Side-chain swaps in a nanobody against a TnsA endonuclease domain protein

The target is the TnsA endonuclease N-terminal domain-containing protein from Microbacterium sp. SCN 69-37.

Target sequence: MARAVSIRAEVEWVIGGKHDRRDVLDAADVPFESVDVVRTPSSWKYKRNYEGYYWAATTGSHVWFESLYERAALMRLDRDRRVVGLAAQPMWIHWSGGLGKHAPDFFVRYRGGGAAIVDVKPVR

Starting nanobody, numbered sequentially along the chain: QVQLVESGGGLVQAGGSLRLSCAASGFPSIFNLRAWYRQAPGKEREWVAAIPSISGNTKYADSVKGRFTISRDNAKNTVYLQMNSLKPEDTAVYYCYVLSLGEYWGQGTQVTVSA

A model of the two together, with the target as the first chain:
């Protein structure tokens, strides 16, 4: 089993309630700035975290956050003139070999079409 | 234009250490998985260690667990492989690998571990 196990990734996202999943190599055309949140935060059952919606001037819409660190990151992104798109928890990334999955905190679309995912870490 | 610049290979005696570096530029900052592969003469290329750009999750091939450590410096867009307790069977060309909206490979750096 320790042979040449290639690490692969698939991305899973939701737009308009429709779930899709692709190998990341085939996902360049997906509009991740326009996707739905992939986790179900509001019914996550009486959490006491500092979660809420940040109104982003960049998008003209509310963007969900789950901590004060995430809100601070959204404020910085919203002020960045290069940023033209923001989405919270935009996808699940599935690693091959049963290595689990991860939902990034934010997707960022830059002017000119560039893209990034952002994970916000507490402390430093 | 995507560029991967590997460094740090060389000749070392068994039990020694080397640190490989891979500076990367020109690829999208999305789905970034950084990894090291290696290929010994006459063998197929094999995965060694991986680190997603998103923190916390590293993985290692069983043959290197406890001896090798992958790490990254996101500000420099650089990934490192610290190789300790090297063995002759670690002798190989080591390749930096980036998975993003494409697959990107370095040119390779030779690591030779003498008995």
């Amino acid at each position: 089993m320790a042979r040449a196990v290639s690490i692969r990734a698939e991305v899973e996202w939701v737009i308009g309630g429709k779930h899709d999943r692709r190998d990341v190599l085939d996902a360049a055309d997906v509009p991740f700035e326009s996707v739905d949140v992939v986790r179900t935060p509001s019914s996550w059952k009486y959490k006491r975290n500092y979660e809420g919606y940040y109104w982003a001037a960049t998008t003209g819409s509310h963007v969900w956050f789950e901590s004060l660190y995430e809100r601070a990151a959204l404020m910085r992104l919203d002020r960045d003139r290069r940023v033209v798109g923001l989405a919270a928890q935009p996808m699940w990334i599935h690693w091959s070999g049963g290595l689990g999955k991860h939902a990034p905190d934010f997707f960022v679309r830059y002017r000119g079409g560039g893209a990034a995912i952002v994970d916000v870490k507490p402390v430093r | 234009q995507v560029q991967l610049v590997e460094s740090g290979g060389g000749l070392v005696q068994a039990g020694g250490s080397l640190r490989l570096s891979c500076a990367a530029s020109g690829f999208p900052s999305i789905f970034n998985l950084r990894a090291w592969y290696r290929q010994a003469p006459g063998k197929e290329r094999e995965w060694v260690a991986a680190i997603p750009s998103i923190s916390g999750n590293t993985k290692y091939a069983d043959s290197v667990k406890g001896r090798f450590t992958i790490s990254r410096d996101n500000a420099k867009n650089t990934v490192y492989l610290q190789m300790n307790s090297l063995k002759p069977e670690d002798t190989a060309v080591y390749y930096c690998y980036v998975l993003s909206l494409g697959e990107y490979w370095g040119q390779g750096t030779q690591v030779t571990v003498s008995a």

All structures and binding outcomes here were computed, and none was measured in an assay.

1. The first variant changed the binder's isoleucine 54 to phenylalanine in CDR2, and was predicted to bind less strongly than the starting design, the current lead. Ile54 had rested against target His102, Pro104, Ile117 and Asp119. The ring may have fitted poorly in this version of the binder, but no reliable pose emerged to confirm that.

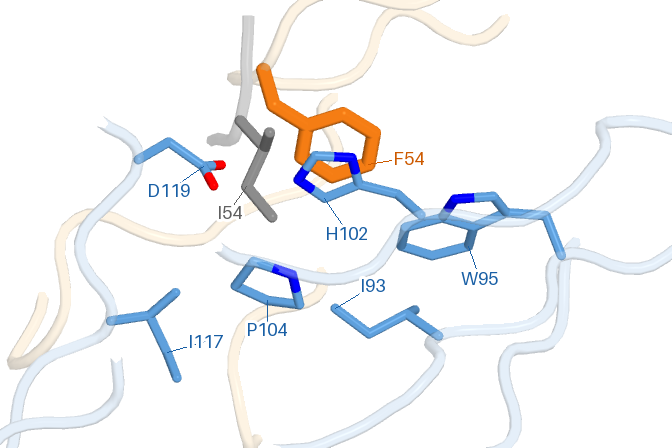
Isoleucine 54 to phenylalanine near target His102, Pro104, Ile117 and Asp119, with the old side chain gray, the new one orange and target residues blue. These views use one predicted model apiece and draw its polar contacts as dashes; the discussion ignores those that don't recur across predictions.

2. With proline 28 to phenylalanine in CDR1, predicted affinity fell. Pro28 had only grazed target Ala115, and the variant could not be placed with confidence. Losing proline's restraint on the loop was one possible cause.

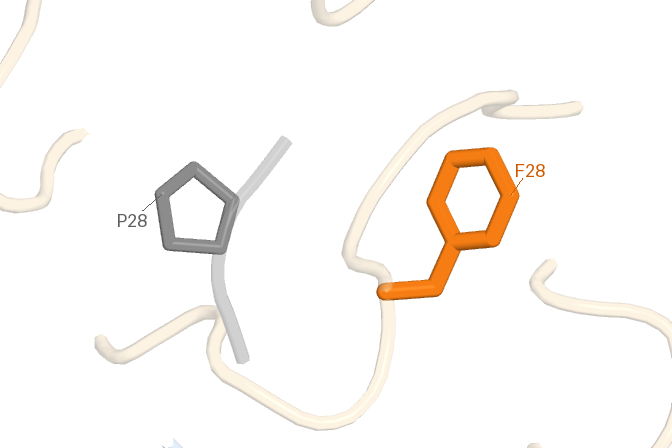
Proline 28 to phenylalanine, laid onto the earlier pose, with no target residue near enough to draw.

3. This variant combined proline 52 to asparagine, isoleucine 54 to phenylalanine and leucine 101 to phenylalanine. It was computed to bind about as strongly as the current lead. Asn52 still met target Trp95 and added a hydrogen bond to the backbone of target Leu99, while Phe54 kept only His102 and Asp119. In CDR3, Phe101 traded Ala28 for the target's nonpolar Val11, Val24, Ala27 and Phe32. CDR1 lost some packing, so gains and losses may have cancelled.

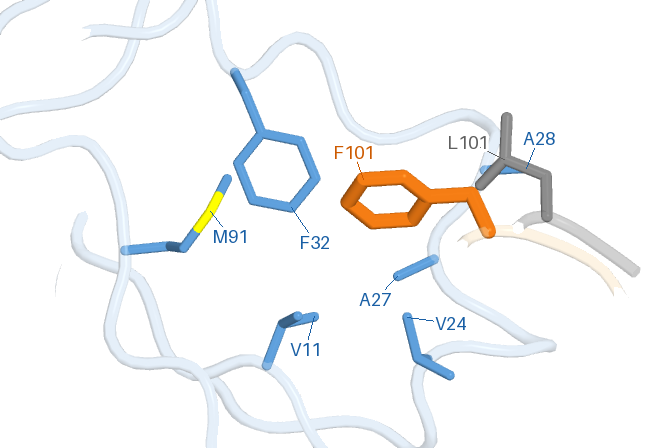
Leucine 101 to phenylalanine among target Val11, Val24, Ala27, Ala28 and Phe32.

4. For leucine 99 to isoleucine in CDR3, the modelled interface bound far worse. The binder's Leu99 had lain against target Arg8, Val24 and Leu25, and the variant's placement was uncertain. Isoleucine is just as greasy but branches nearer the backbone, which suggested that shape mattered here.

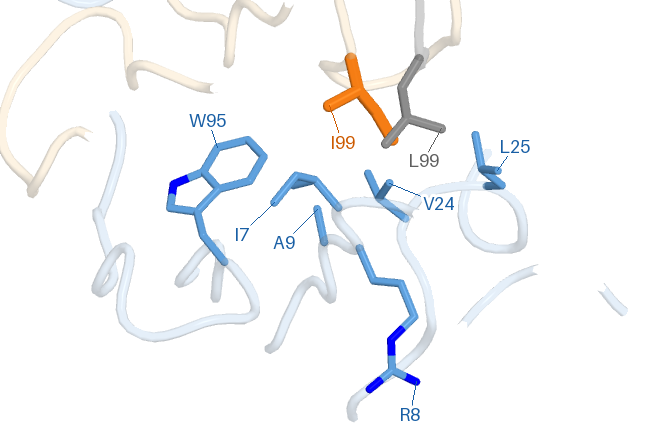
Leucine 99 to isoleucine beside target Arg8, Val24 and Leu25.

5. Once leucine 33 to isoleucine was introduced in CDR1, the nanobody became a weaker binder in the prediction. Ile33 touched target Ile7 and Trp95, as leucine had. Elsewhere, binder Trp47 gained target Val5, but binder Ser29 and Leu101 lost their packing on Ala116 and Ala28. The altered branching may have nudged the wider interface.

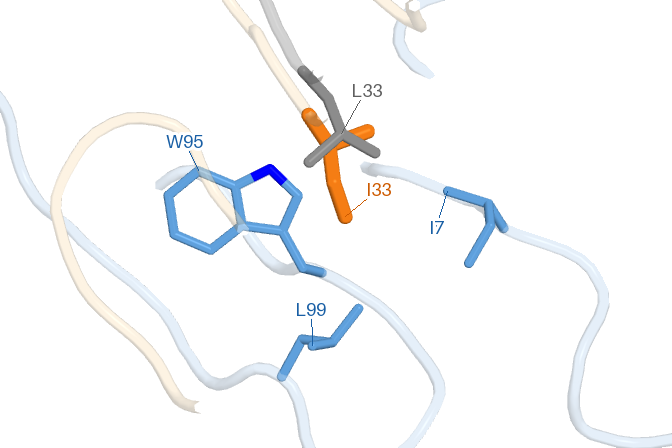
Leucine 33 to isoleucine beside target Ile7 and Trp95.

6. As far as predicted binding went, serine 100 to arginine in CDR3 was detrimental. Ser100 had merely brushed target Val24 and Leu25, and no dependable pose was found with arginine. These slight contacts did not explain the loss.

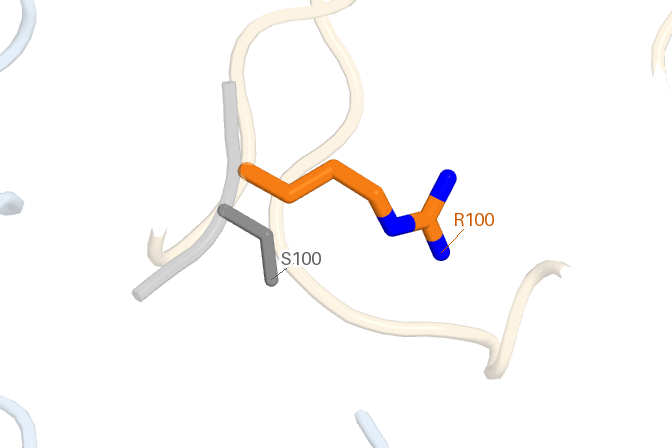
Serine 100 to arginine, with no target residue near enough to draw.

7. The leucine 99 to valine variant was expected to bind far less strongly than the current lead. Leucine's fit against target Arg8, Val24 and Leu25 gave way to an uncertain pose. Valine shares isoleucine's early branch and is shorter, so both results pointed to a need for leucine's shape and reach.

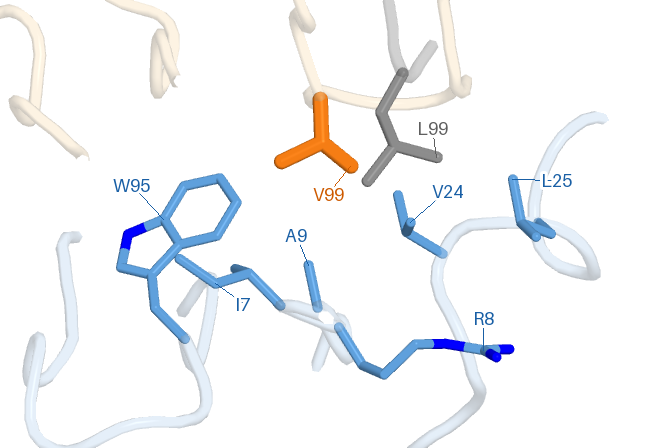
Leucine 99 to valine beside target Arg8, Val24 and Leu25.

8. When the binder carried leucine 33 to arginine, its computed affinity fell sharply. No trustworthy arrangement replaced leucine's packing on target Ile7 and Trp95. Burying a long, charged side chain against that nonpolar pair would probably have been costly.

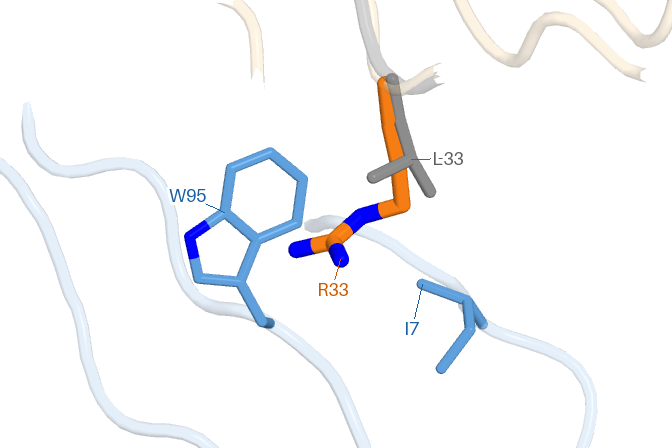
Leucine 33 to arginine, laid onto the earlier pose, near target Ile7 and Trp95.

9. Isoleucine 54 to glycine gave a binder predicted to bind more weakly than the current lead. With the side chain gone, the position no longer held target His102, Pro104, Ile117 or Asp119, and the pose shifted. Binder Pro28 gained target Ala116, but Ser29 lost its backbone hydrogen bond to Ile117, and Ile30 and Phe31 lost some packing. Bulk at 54 apparently helped to seat the neighboring loop too.

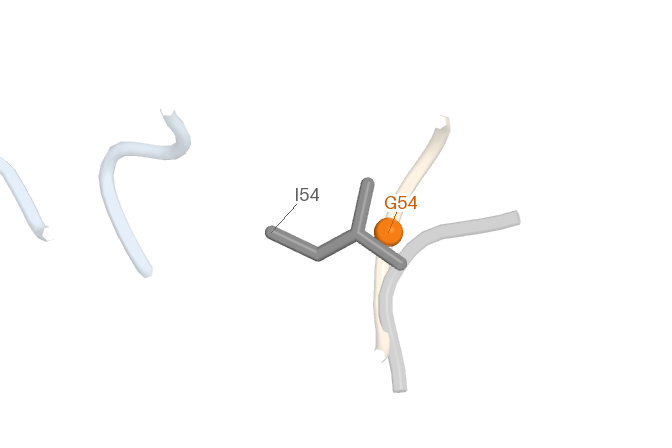
Isoleucine 54 to glycine, with the old binder laid onto the new pose and no target residue near enough to draw.

10. For leucine 33 to glutamate, the computed interface bound far worse, and the pose was unresolved. Charges of both signs had now fared much worse than isoleucine, suggesting that target Ile7 and Trp95 needed a nonpolar partner.

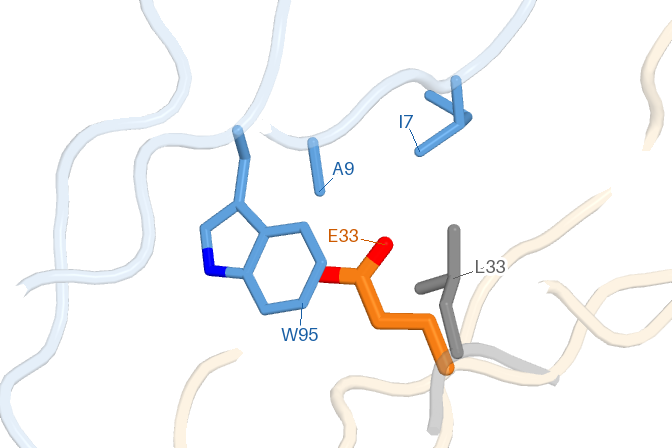
Leucine 33 to glutamate, laid onto the earlier pose, near target Ile7, Ala9 and Trp95.

11. Once proline 28 to threonine, isoleucine 30 to proline and leucine 101 to phenylalanine were introduced, predicted binding was neither clearly tighter nor weaker. Thr28 formed a backbone hydrogen bond with target Ala115. Pro30 kept Phe107 and Ile117, exchanged Phe32 for Ala115 and Ala116, and took over Ser29's backbone bond to Ile117. Phe101 spread from Ala28 onto Val24, Ala27 and Phe32, while binder Phe31 lost target Phe32 and Met91. The two binder rings may have competed for one patch.

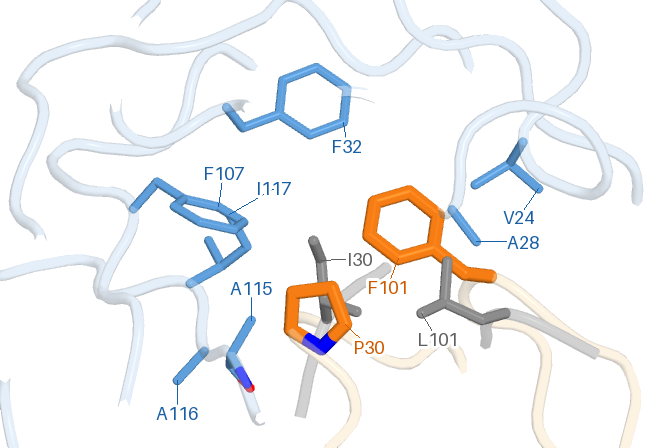
Leucine 101 to phenylalanine and isoleucine 30 to proline, with target Val24, Phe32, Phe107 and Ala115 to Ile117.

12. In terms of predicted binding, proline 28 to tryptophan was severely detrimental. Proline's faint contact with target Ala115 gave way to no convincing pose. Following phenylalanine, this suggested that large rings were poorly accommodated here.

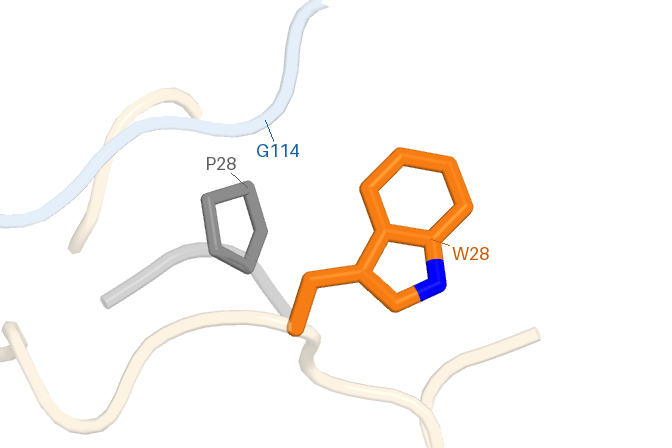
Proline 28 to tryptophan, laid onto the earlier pose, near target Gly114.

13. The phenylalanine 31 to leucine variant, in CDR1, was modelled as binding far less strongly than the current lead and could not be positioned reliably. Phe31 had filled a hydrophobic patch of target Val11, Val24, Phe32, Met91 and Ile93. With no other swap to compensate, the smaller side chain probably left it underfilled.

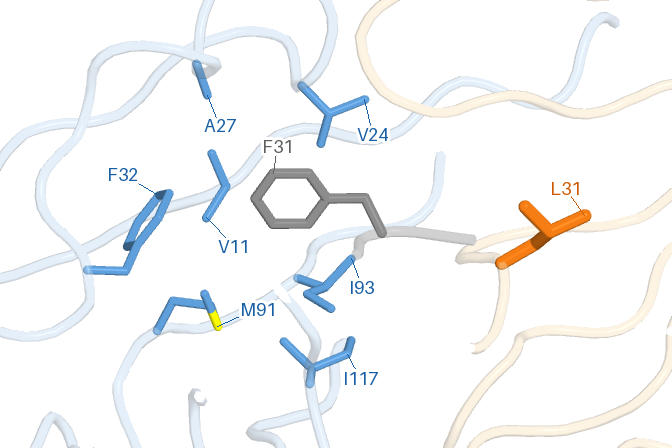
Phenylalanine 31 to leucine, laid onto the earlier pose, among target Val11, Val24, Phe32, Met91 and Ile93.

14. With phenylalanine 31 to isoleucine, isoleucine 54 to phenylalanine and leucine 101 to phenylalanine, predicted affinity rose, and all three were carried forward in a new lead. Ile31 made no lasting contact, but Phe101 covered target Val24, Ala27, Ala28 and Phe32, part of the old Phe31 site. Phe54 kept His102 and Ile117 and exchanged Pro104 and Asp119 for Ile93. Binder Asn32 and Asn57 gained hydrogen bonds involving backbone, with target Trp95 and Leu99 respectively, while Ser29 lost its hold on Ala116 and Ile117. No swap could be credited alone, though shrinking residue 31 may have made room for the new rings.

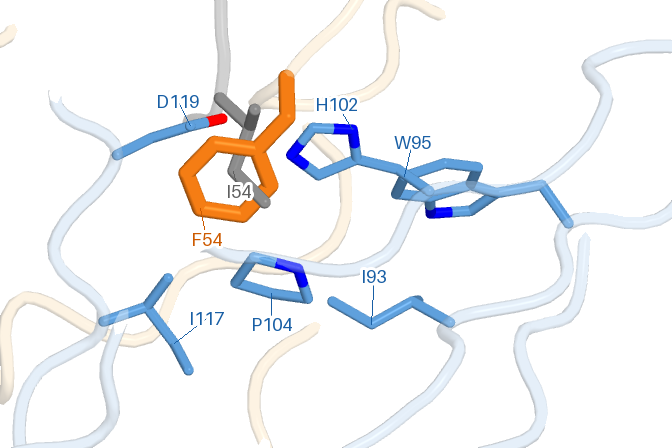
Isoleucine 54 to phenylalanine near target Ile93, His102 and Ile117.

15. Proline 28 to threonine, proline 52 to asparagine and asparagine 57 to arginine were evaluated together. This binder was expected to bind more weakly than the current lead. Thr28 hydrogen-bonded to the target backbone at Ala115. Asn52 kept Trp95 but traded packing on target Leu99 for a bond to its backbone, while Arg57 moved its bond from Leu99 to Gly98 and leaned on Leu99. Binder Asn32 lost its bond to Trp95 and Phe54 lost Ile93, which may have outweighed the new polar contacts.

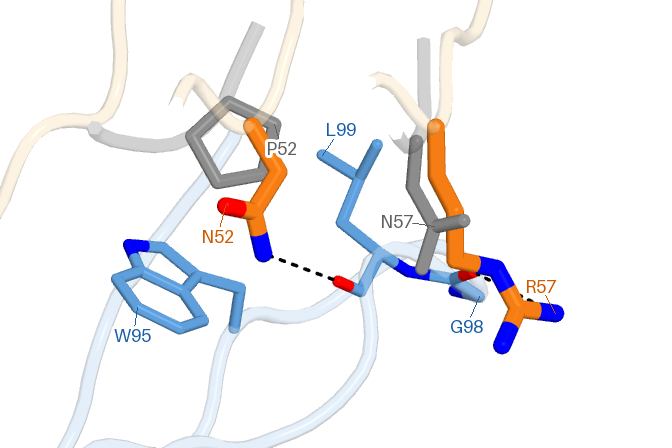
Proline 52 to asparagine and asparagine 57 to arginine beside target Trp95, Gly98 and Leu99.

16. For asparagine 32 to leucine in CDR1, the modelled interface bound better, and this variant became the current lead. Leu32 preserved the backbone hydrogen bond to target Trp95 and added packing on Val24 and Ile93, nonpolar residues that Phe31 had once covered and that probably suited leucine better than an amide. Binder Lys59 gained a bond to the backbone of target Gly97, while binder Leu99 lost Arg8.

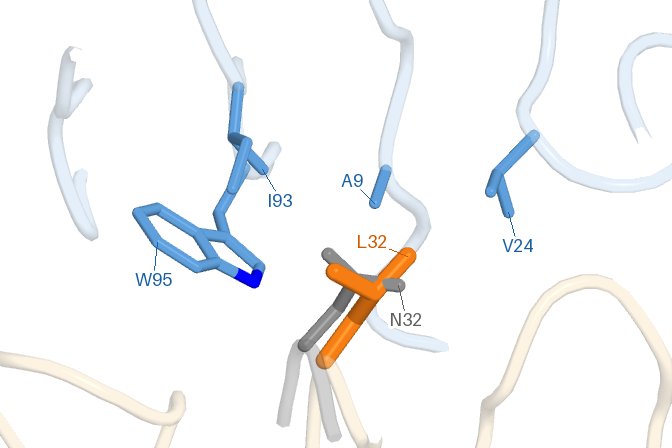
Asparagine 32 to leucine among target Ala9, Val24, Ile93 and Trp95.

17. Once isoleucine 30 to proline was introduced, the nanobody became a tighter binder in the prediction, and the swap was kept. Pro30 stayed against target Ala115, Ala116 and Ile117 but gave up Phe107. Contacts did not explain the gain; proline may have stiffened CDR1 in a shape suited to that strand.

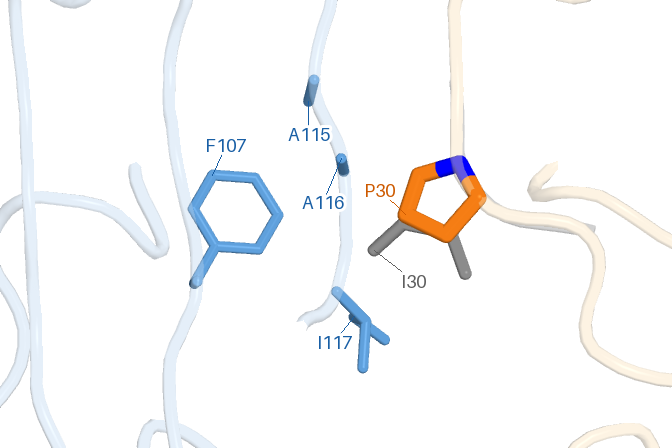
Isoleucine 30 to proline beside target Phe107, Ala115, Ala116 and Ile117.

18. For predicted binding, the combination of leucine 32 to aspartate, proline 52 to arginine and threonine 58 to glycine was severely detrimental, and it left no credible pose. Leu32 had been touching target Val24, and Pro52 target Trp95 and Leu99, whereas Thr58 had only skimmed that leucine. Charges against these nonpolar surfaces were a plausible cause, but the swaps could not be separated.

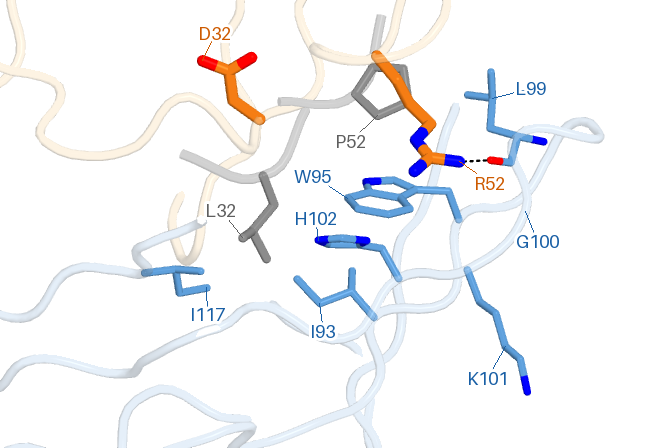
Proline 52 to arginine and leucine 32 to aspartate near target Ile93, Trp95 and Leu99.

The best design overall was variant 17, carrying Pro30, Ile31, Leu32, Phe54 and Phe101. It was predicted to bind far better than the start, with a confidently modelled interface.

Final sequence: QVQLVESGGGLVQAGGSLRLSCAASGFPSPILLRAWYRQAPGKEREWVAAIPSFSGNTKYADSVKGRFTISRDNAKNTVYLQMNSLKPEDTAVYYCYVLSFGEYWGQGTQVTVSA

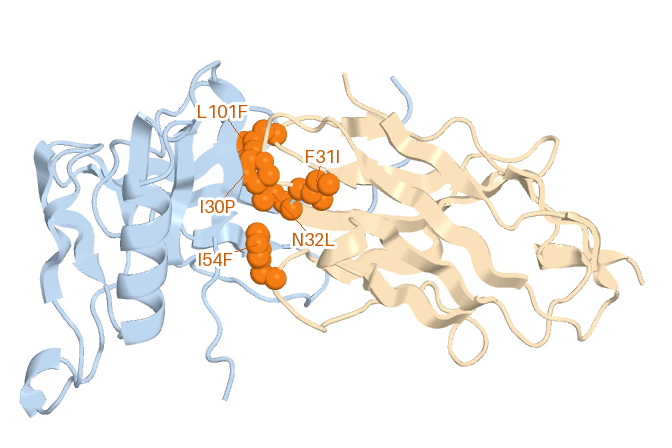
The final complex, with the target pale blue, the binder pale orange and side chains that differ from the start as orange spheres.

The predictions favored a largely nonpolar binder surface with closely matched shapes. They favored leucine at binder positions 32 (on target Val24), 33 (on Ile7 and Trp95) and 99 (on Ala9, Val24 and Leu25). Phenylalanine was preferred at 101, over target Val11, Val24, Ala27, Ala28 and Phe32, and at 54, over Ile93, Trp95, His102, Ile117 and Asp119, although these rings brought a gain only together with Ile31. Proline suited position 30, along target Ala115 to Ile117. Hydrogen bonds from binder Pro28, Leu32 and Asn57 to target Ala115, Trp95 and Leu99, all involving backbone, supported this packing.

The predictions disfavored charge at binder position 33, early-branching side chains at 33 and 99, large rings at 28, glycine at 54, arginine at 100, and shrinking residue 31 without compensation. Less certainly, they also argued against charge at 32 and 52.